Side-chain edits to a minibinder against a putative Bacillota transcriptional regulator

The site on this putative transcriptional regulator from Bacillota is largely helical and mixes greasy side chains with charged ones. A binder must cover the nonpolar surface without burying charges that have no partner. All structures and binding effects described here come from computation, not experiment.

Target sequence: MNNHYGGRLCAYVTTVGGRIKKLRTDAGYTQEELAIELHLEGKSAISNYENNSRGVSAEMLTQLSRLFHVSADYILNGDSPDNLDHIVNEAIEILNNLKTDKAKKSALELLRQIQILEG

Starting binder sequence: SEEEEEFRRVLRLFVIIYRLMYAIFRRKLRNARSARARRRAIRRFLQVMPGFLEELEDYLEYARKLLQ

Computed backbone of the complex, before any changes:
């Protein structure tokens, strides 16, 4: 049934566990280090989350969302065409940290293009 | 340096804005119920991409002079 051949090596981030693994590795945590951070019994708990054999509770979802600064919706649903909140939040974070007038001016022009595109 | 850090922040912003533009475009294509609606979505994307590319080129030229 799952015959999306795009399931090659790159499709593993299409599941909740796959997104947790990407967040962990991008941040530089080993499974053991993440287990310690989340007060879990050991790296096997992380492995079970990442292979989707262990479901993510609301409490765990909240902890992951806070730790990695992503929405719970991203962890649960990923990059859906209808859910842009995590992309927008990431952009807002960058905008708040721009230091030069040139960078801020460029950012404003890009936002005007977004407005045009949304129509 | 602070200039290098700002350069990286701005490049990441360009990446994120492109991702947002493309996500909006995909949503409009997915939701289009007719060929006319699909063509309109494509036309809007083509309307904004030159502006995005011009801003990127302008910023890269600025950064080249600043960081040489």
């Amino acid at each position: 049934m799952n015959n999306h051949y795009g399931g090659r090596l790159c499709a593993y981030v299409t599941t909740v566990g796959g997104r947790i693994k990407k967040l962990r590795t991008d941040a530089g945590y080993t499974q053991e280090e993440l287990a310690i951070e989340l007060h879990l019994e050991g790296k096997s708990a992380i492995s079970n989350y990442e292979n989707n054999s262990r479901g993510v509770s609301a409490e765990m979802l909240t902890q992951l969302s806070r730790l990695f600064h992503v929405s719970a919706d991203y962890i649960l649903n990923g990059d859906s065409p209808d859910n842009l909140d995590h992309i927008v939040n990431e952009a807002i974070e960058i905008l708040n940290n721009l230091k030069t007038d040139k960078a801020k001016k460029s950012a404003l022009e890009l936002l005007r293009q977004i407005q045009i595109l949304e129509g | 340096s602070e200039e290098e850090e700002e350069f990286r922040r701005v490049l990441r912003l360009f990446v994120i804005i492109y991702r947002l533009m493309y996500a909006i475009f995909r949503r409009k294509l997915r939701n289009a119920r007719s060929a006319r609606a699909r063509r309109r979505a494509i036309r809007r994307f083509l309307q904004v991409m030159p502006g995005f590319l011009e801003e990127l080129e302008d910023y890269l030229e600025y950064a080249r002079k600043l960081l040489q």

The binder has 68 residues and meets the site with two helices; every residue numbered above 68 belongs to the target. Each round edits the baseline, the best design so far, which at first is the starting binder.

Round 1 assesses E to L at position 6 with G to H at position 51; the binder is predicted to underperform the baseline by far. No reliable complex emerges. In the first helix, E6 hydrogen-bonds to T100 and the backbone of K99 and T100 in a target loop, which a leucine side chain cannot do. Histidine adds bulk to the second helix near Q113, so either edit could be responsible.

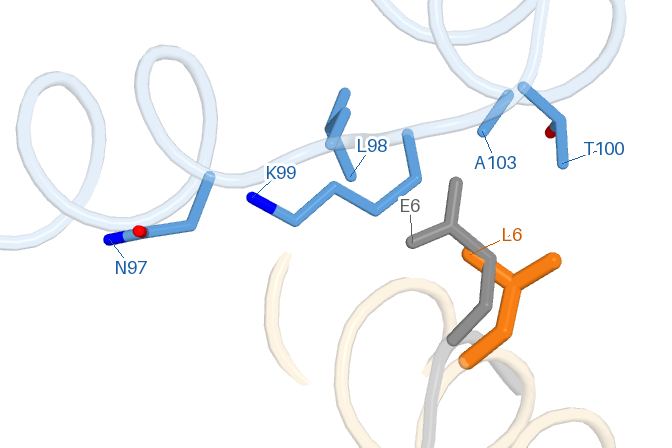
E to L at position 6 near target L98, K99 and T100, overlaid on the baseline pose, with the old side chain gray, the new one orange and target residues blue. Only one of the repeated predictions is pictured each time, with dashes for its possible hydrogen bonds; the text follows the consensus of the predictions, so the two can differ.

In round 2, with E to D at position 6 and R to L at position 19, predicted recognition of the target is about equal to the baseline's. The shorter aspartate keeps the loop hydrogen bonds, suggesting that either acid serves. R19 only grazes the target, and leucine makes no lasting contact. The baseline stays.

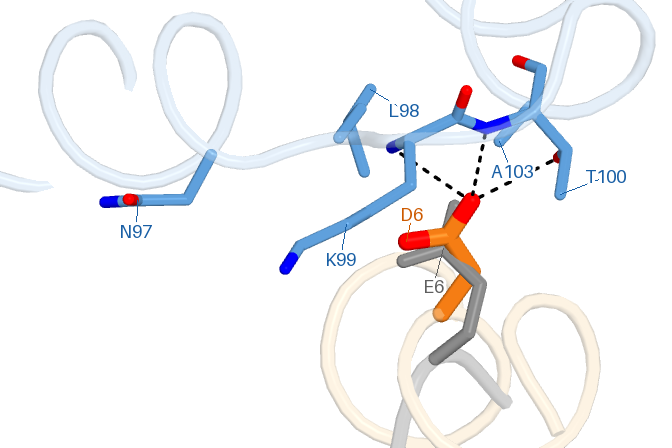
E to D at position 6 beside target residues N97 to T100 and A103.

In round 3, R to F at position 12 with I to K at position 16 is expected to weaken binding greatly. The bound arrangement becomes uncertain. Phenylalanine cannot keep the salt bridge from R12 to E90, while lysine brings a charge where I16 lies against E90, A91 and I94. Both are plausible costs.

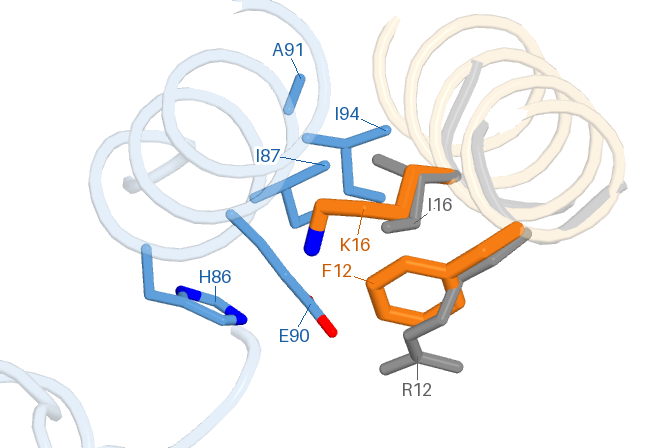
R to F at position 12 and I to K at position 16 near target E90, A91 and I94, overlaid on the baseline pose.

In round 4, K to V at position 28 with E to K at position 55 renders the binder far less potent in the prediction. No dependable placement is found. Valine cannot reproduce the hydrogen bond from K28 to the E118 backbone, and lysine reverses the charge of a residue that hydrogen-bonds to S106 and touches E109 and L110.

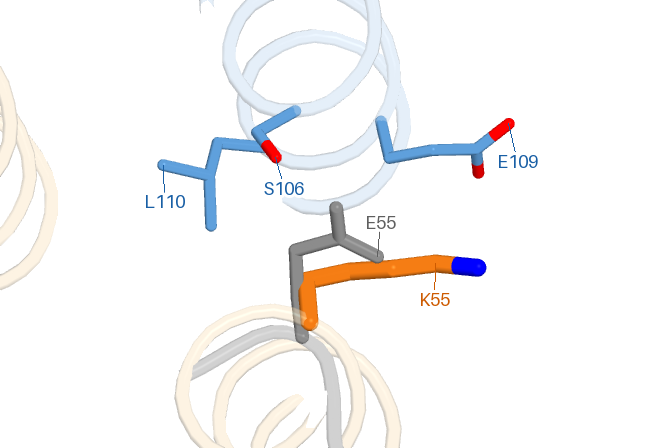
E to K at position 55 near target S106, E109 and L110, overlaid on the baseline pose.

Round 5 tests I to V at position 17 with L to K at position 20; the modelled binder falls far short of the baseline. Its position on the target is unresolved. I17 covers L110 and I114, and L20 covers L84 and I87, so the pair probably suffers from trimming one nonpolar contact and putting a charge into another.

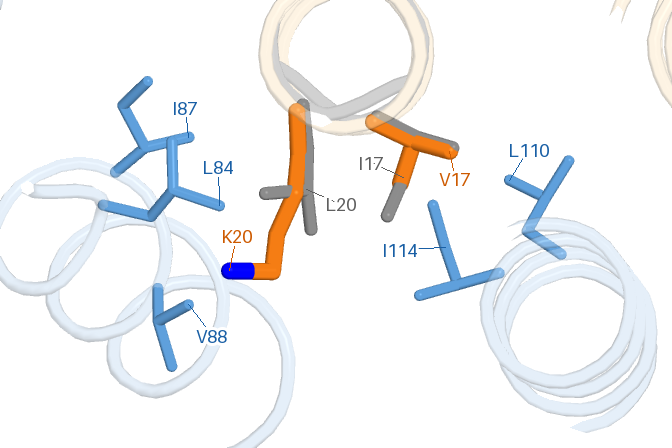
I to V at position 17 and L to K at position 20 near target L84, I87, L110 and I114, overlaid on the baseline pose.

In round 6, with G to A at position 51, predicted recognition improves over the baseline. Glycine scarcely reaches Q113, whereas the new methyl group rests against it. Alanine also favors a helix more than glycine does, which may contribute. This variant becomes the baseline.

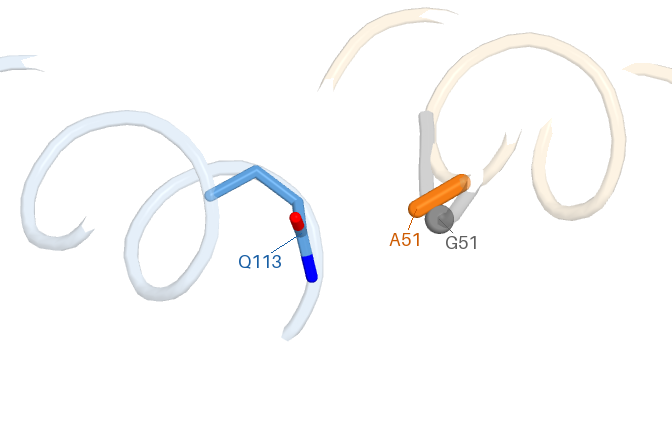
G to A at position 51 beside target Q113.

In round 7, R to K at position 19 is expected to leave binding essentially as is. The faint contacts with H86 and I87 disappear, as does a salt bridge from binder R30 to D82, apparently at little cost. The edit is not kept.

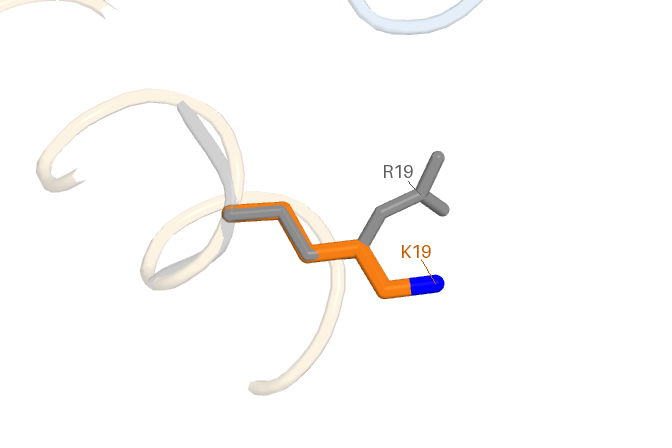
R to K at position 19, with no target residue close enough to be drawn.

In round 8, E to Q at position 55 renders the binder neither clearly more nor less potent in the prediction. Glutamine touches E109 but loses L110 and the S106 hydrogen bond, while the salt bridge to D82 passes from binder R30 to R27. The charge and hydrogen bond of E55 thus seem dispensable. The baseline is unchanged.

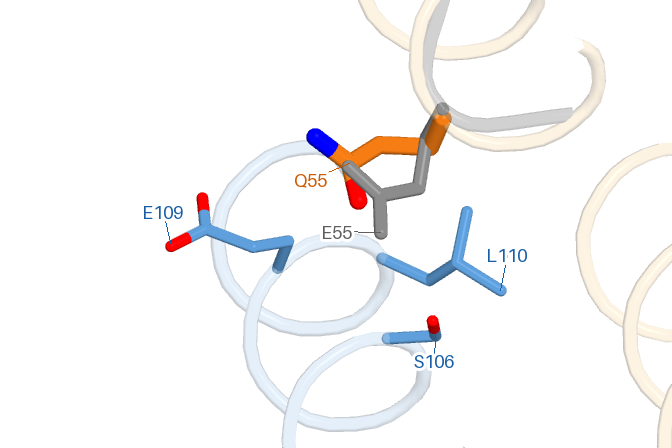
E to Q at position 55 near target S106, E109 and L110.

Round 9 assesses A to S at position 23, R to N at 27, A to L at 51 and E to K at 55; the binder is predicted to do far worse than the baseline. S23 remains marginal. L51 reaches L110 as well as Q113, and K55 pairs with E109, but N27 gives up the salt bridge to E118. Binder R9 also loses N97, and L13 loses L110. The new contacts evidently fail to compensate, though no single edit can be blamed.

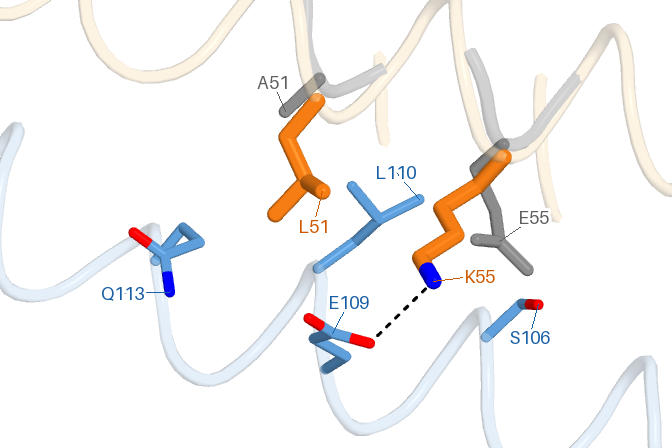
A to L at position 51 and E to K at position 55 near target S106, E109, L110 and Q113.

In round 10, with F to I at position 45, predicted recognition is poorer than in the baseline. The ring of F45 lies against L117, which the smaller isoleucine hardly reaches. Far away, binder E6 loses its hold on T100 while F52 gains Q113 and I114, suggesting that the whole binder shifts.

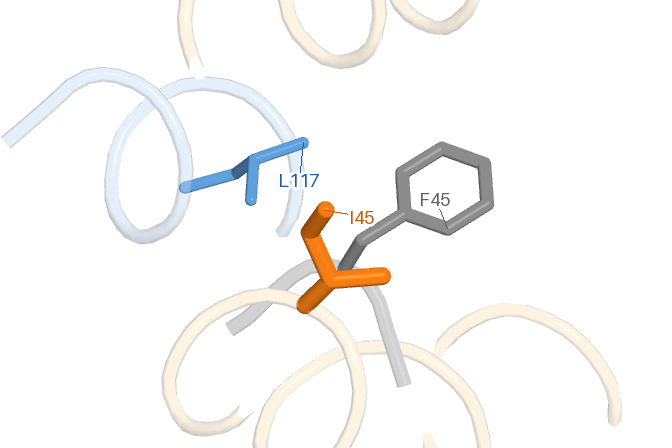
F to I at position 45 beside target L117.

In round 11, L to P at position 13 is expected to weaken binding severely. The prediction yields no trustworthy complex. L13 sits among I94, L95, A107 and L110; proline probably both vacates this nonpolar cluster and distorts the first helix, since it lacks a backbone amide hydrogen.

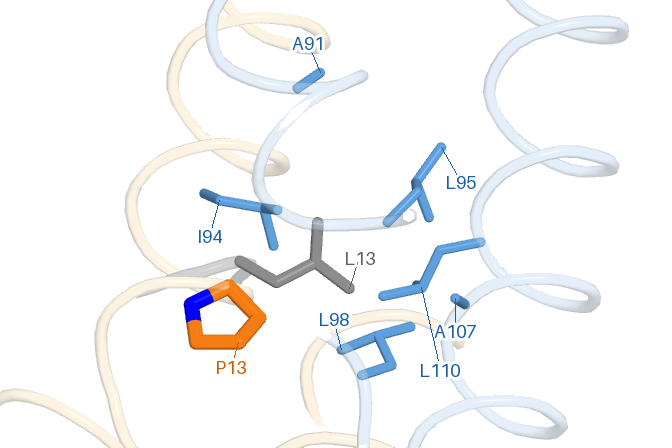
L to P at position 13 among target I94, L95, A107 and L110.

In round 12, Y to R at position 22 with N to R at position 31 renders the binder more potent in the prediction. Neither original residue holds the target. R22 now brushes D79, and R31 forms a salt bridge with D82, so positive charge near this acidic stretch is a likely benefit. Both edits enter the baseline.

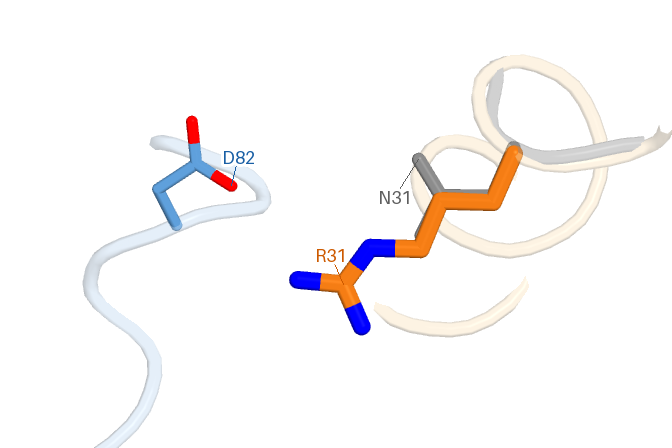
N to R at position 31 beside target D82.

Round 13 tests I to T at position 16, R to E at 43, F to Y at 52 and E to L at 55; the binder is predicted to outperform the baseline. T16 keeps E90 and A91 but loses I94, position 43 stays off the target, and Y52 retains L110. L55 gives up S106 but lies against E109 and L110, perhaps suiting them better than an acid does. Binder R19 also gains I87. Credit cannot be divided, and all four edits carry forward.

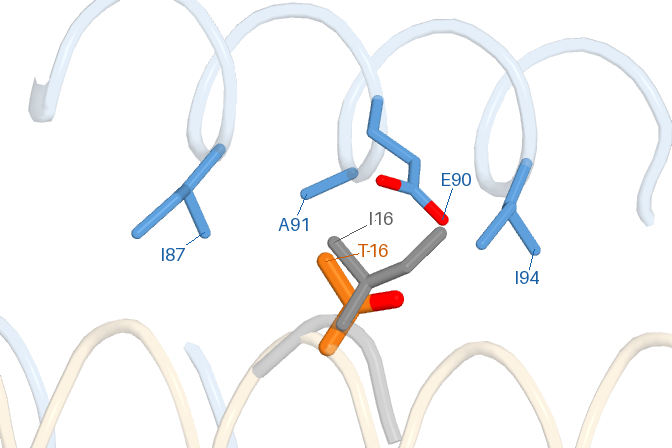
I to T at position 16 near target I87, E90, A91 and I94.

In round 14, with E to A at position 6, L to M at 13, R to N at 27 and F to Y at 45, predicted recognition is far poorer than in the baseline. M13 still occupies the nonpolar cluster, trading L95 for L98 and S106, and Y45 keeps L117. However, A6 releases the loop and N27 loses the E118 salt bridge. Losing polar anchors at both ends of the first helix is a plausible cause.

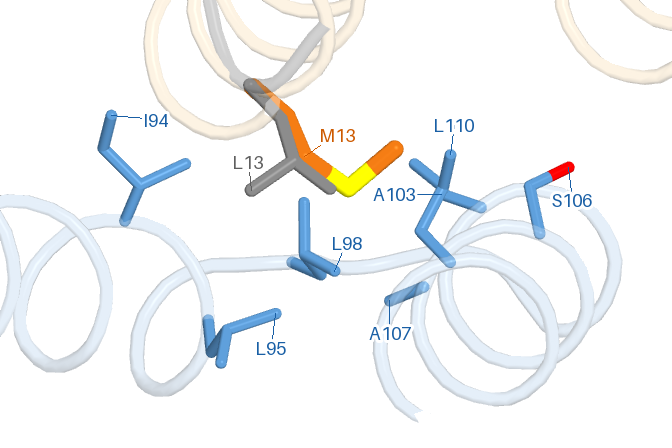
L to M at position 13 among target I94, L95, L98, S106, A107 and L110.

In round 15, I to V at position 17, M to K at 21, L to E at 55 and D to S at 58 are together expected to weaken binding. V17 keeps its partners. K21 hydrogen-bonds to Q113 but brings charge against I114 and L117. E55 regains S106 while losing L110, and S58 reduces the K102 salt bridge to a hydrogen bond. The added hydrogen bonds apparently do not repay these changes.

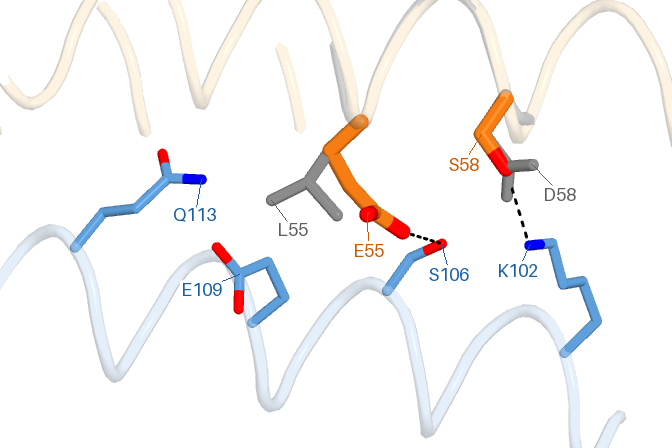
L to E at position 55 and D to S at position 58 near target K102, S106, E109 and Q113.

In round 16, L to A at position 13, F to Q at 14, I to L at 17 and R to E at 19 render the binder far less potent in the prediction. No credible bound arrangement remains. The first three edits shrink, add polarity to or reshape side chains that cover L110, and the fourth places an acid where R19 now pairs with E90. Any of these could contribute.

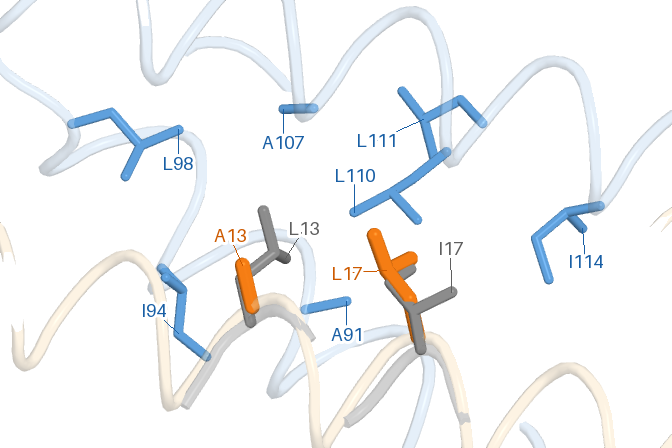
L to A at position 13 and I to L at position 17 near target I94, A107, L110 and I114, overlaid on the baseline pose.

The best design is that of round 13, predicted to bind far better than the start and with a confidently modelled interface. It carries T16, R22, R31, E43, A51, Y52 and L55. R22 and R31 show no steady contacts in its model, so the explanation for their benefit remains tentative.

Final binder sequence: SEEEEEFRRVLRLFVTIYRLMRAIFRRKLRRARSARARRRAIERFLQVMPAYLELLEDYLEYARKLLQ

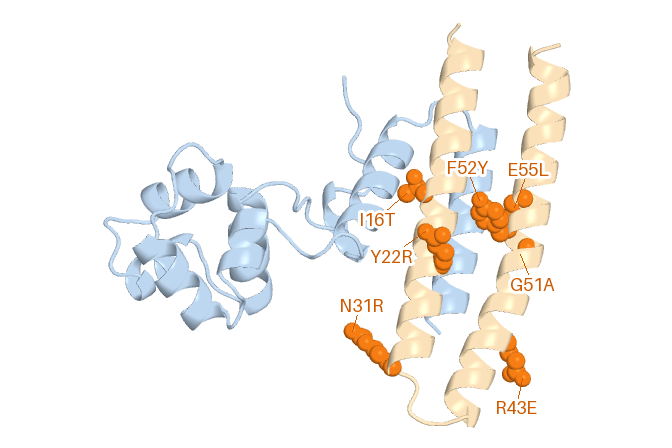
The final complex, with the target pale blue, the binder pale orange and side chains that differ from the start as orange spheres.

For this target, the predictions favor a nonpolar face built from binder L13, F14, I17, L20, M21, I24 and V48, covering the target's I87, I94, L110, I114 and L117. They favor an aromatic ring over isoleucine at position 45 and alanine over glycine at 51, and they accommodate threonine at 16, tyrosine at 52 and leucine at 55.

Around that face, the favored designs keep an acid at position 6 for the K99 and T100 loop, R12 for E90, R27 and K28 for E118, and D58 for K102, with arginines added at 22 and 31. Position 19 tolerates lysine or leucine in the earlier baselines. The predictions argue against proline at 13 and, less directly because the edits come in groups, against lysine at 16, 20, 21 or 55, bulky residues at 51, and removal of the polar anchors at 6 and 27.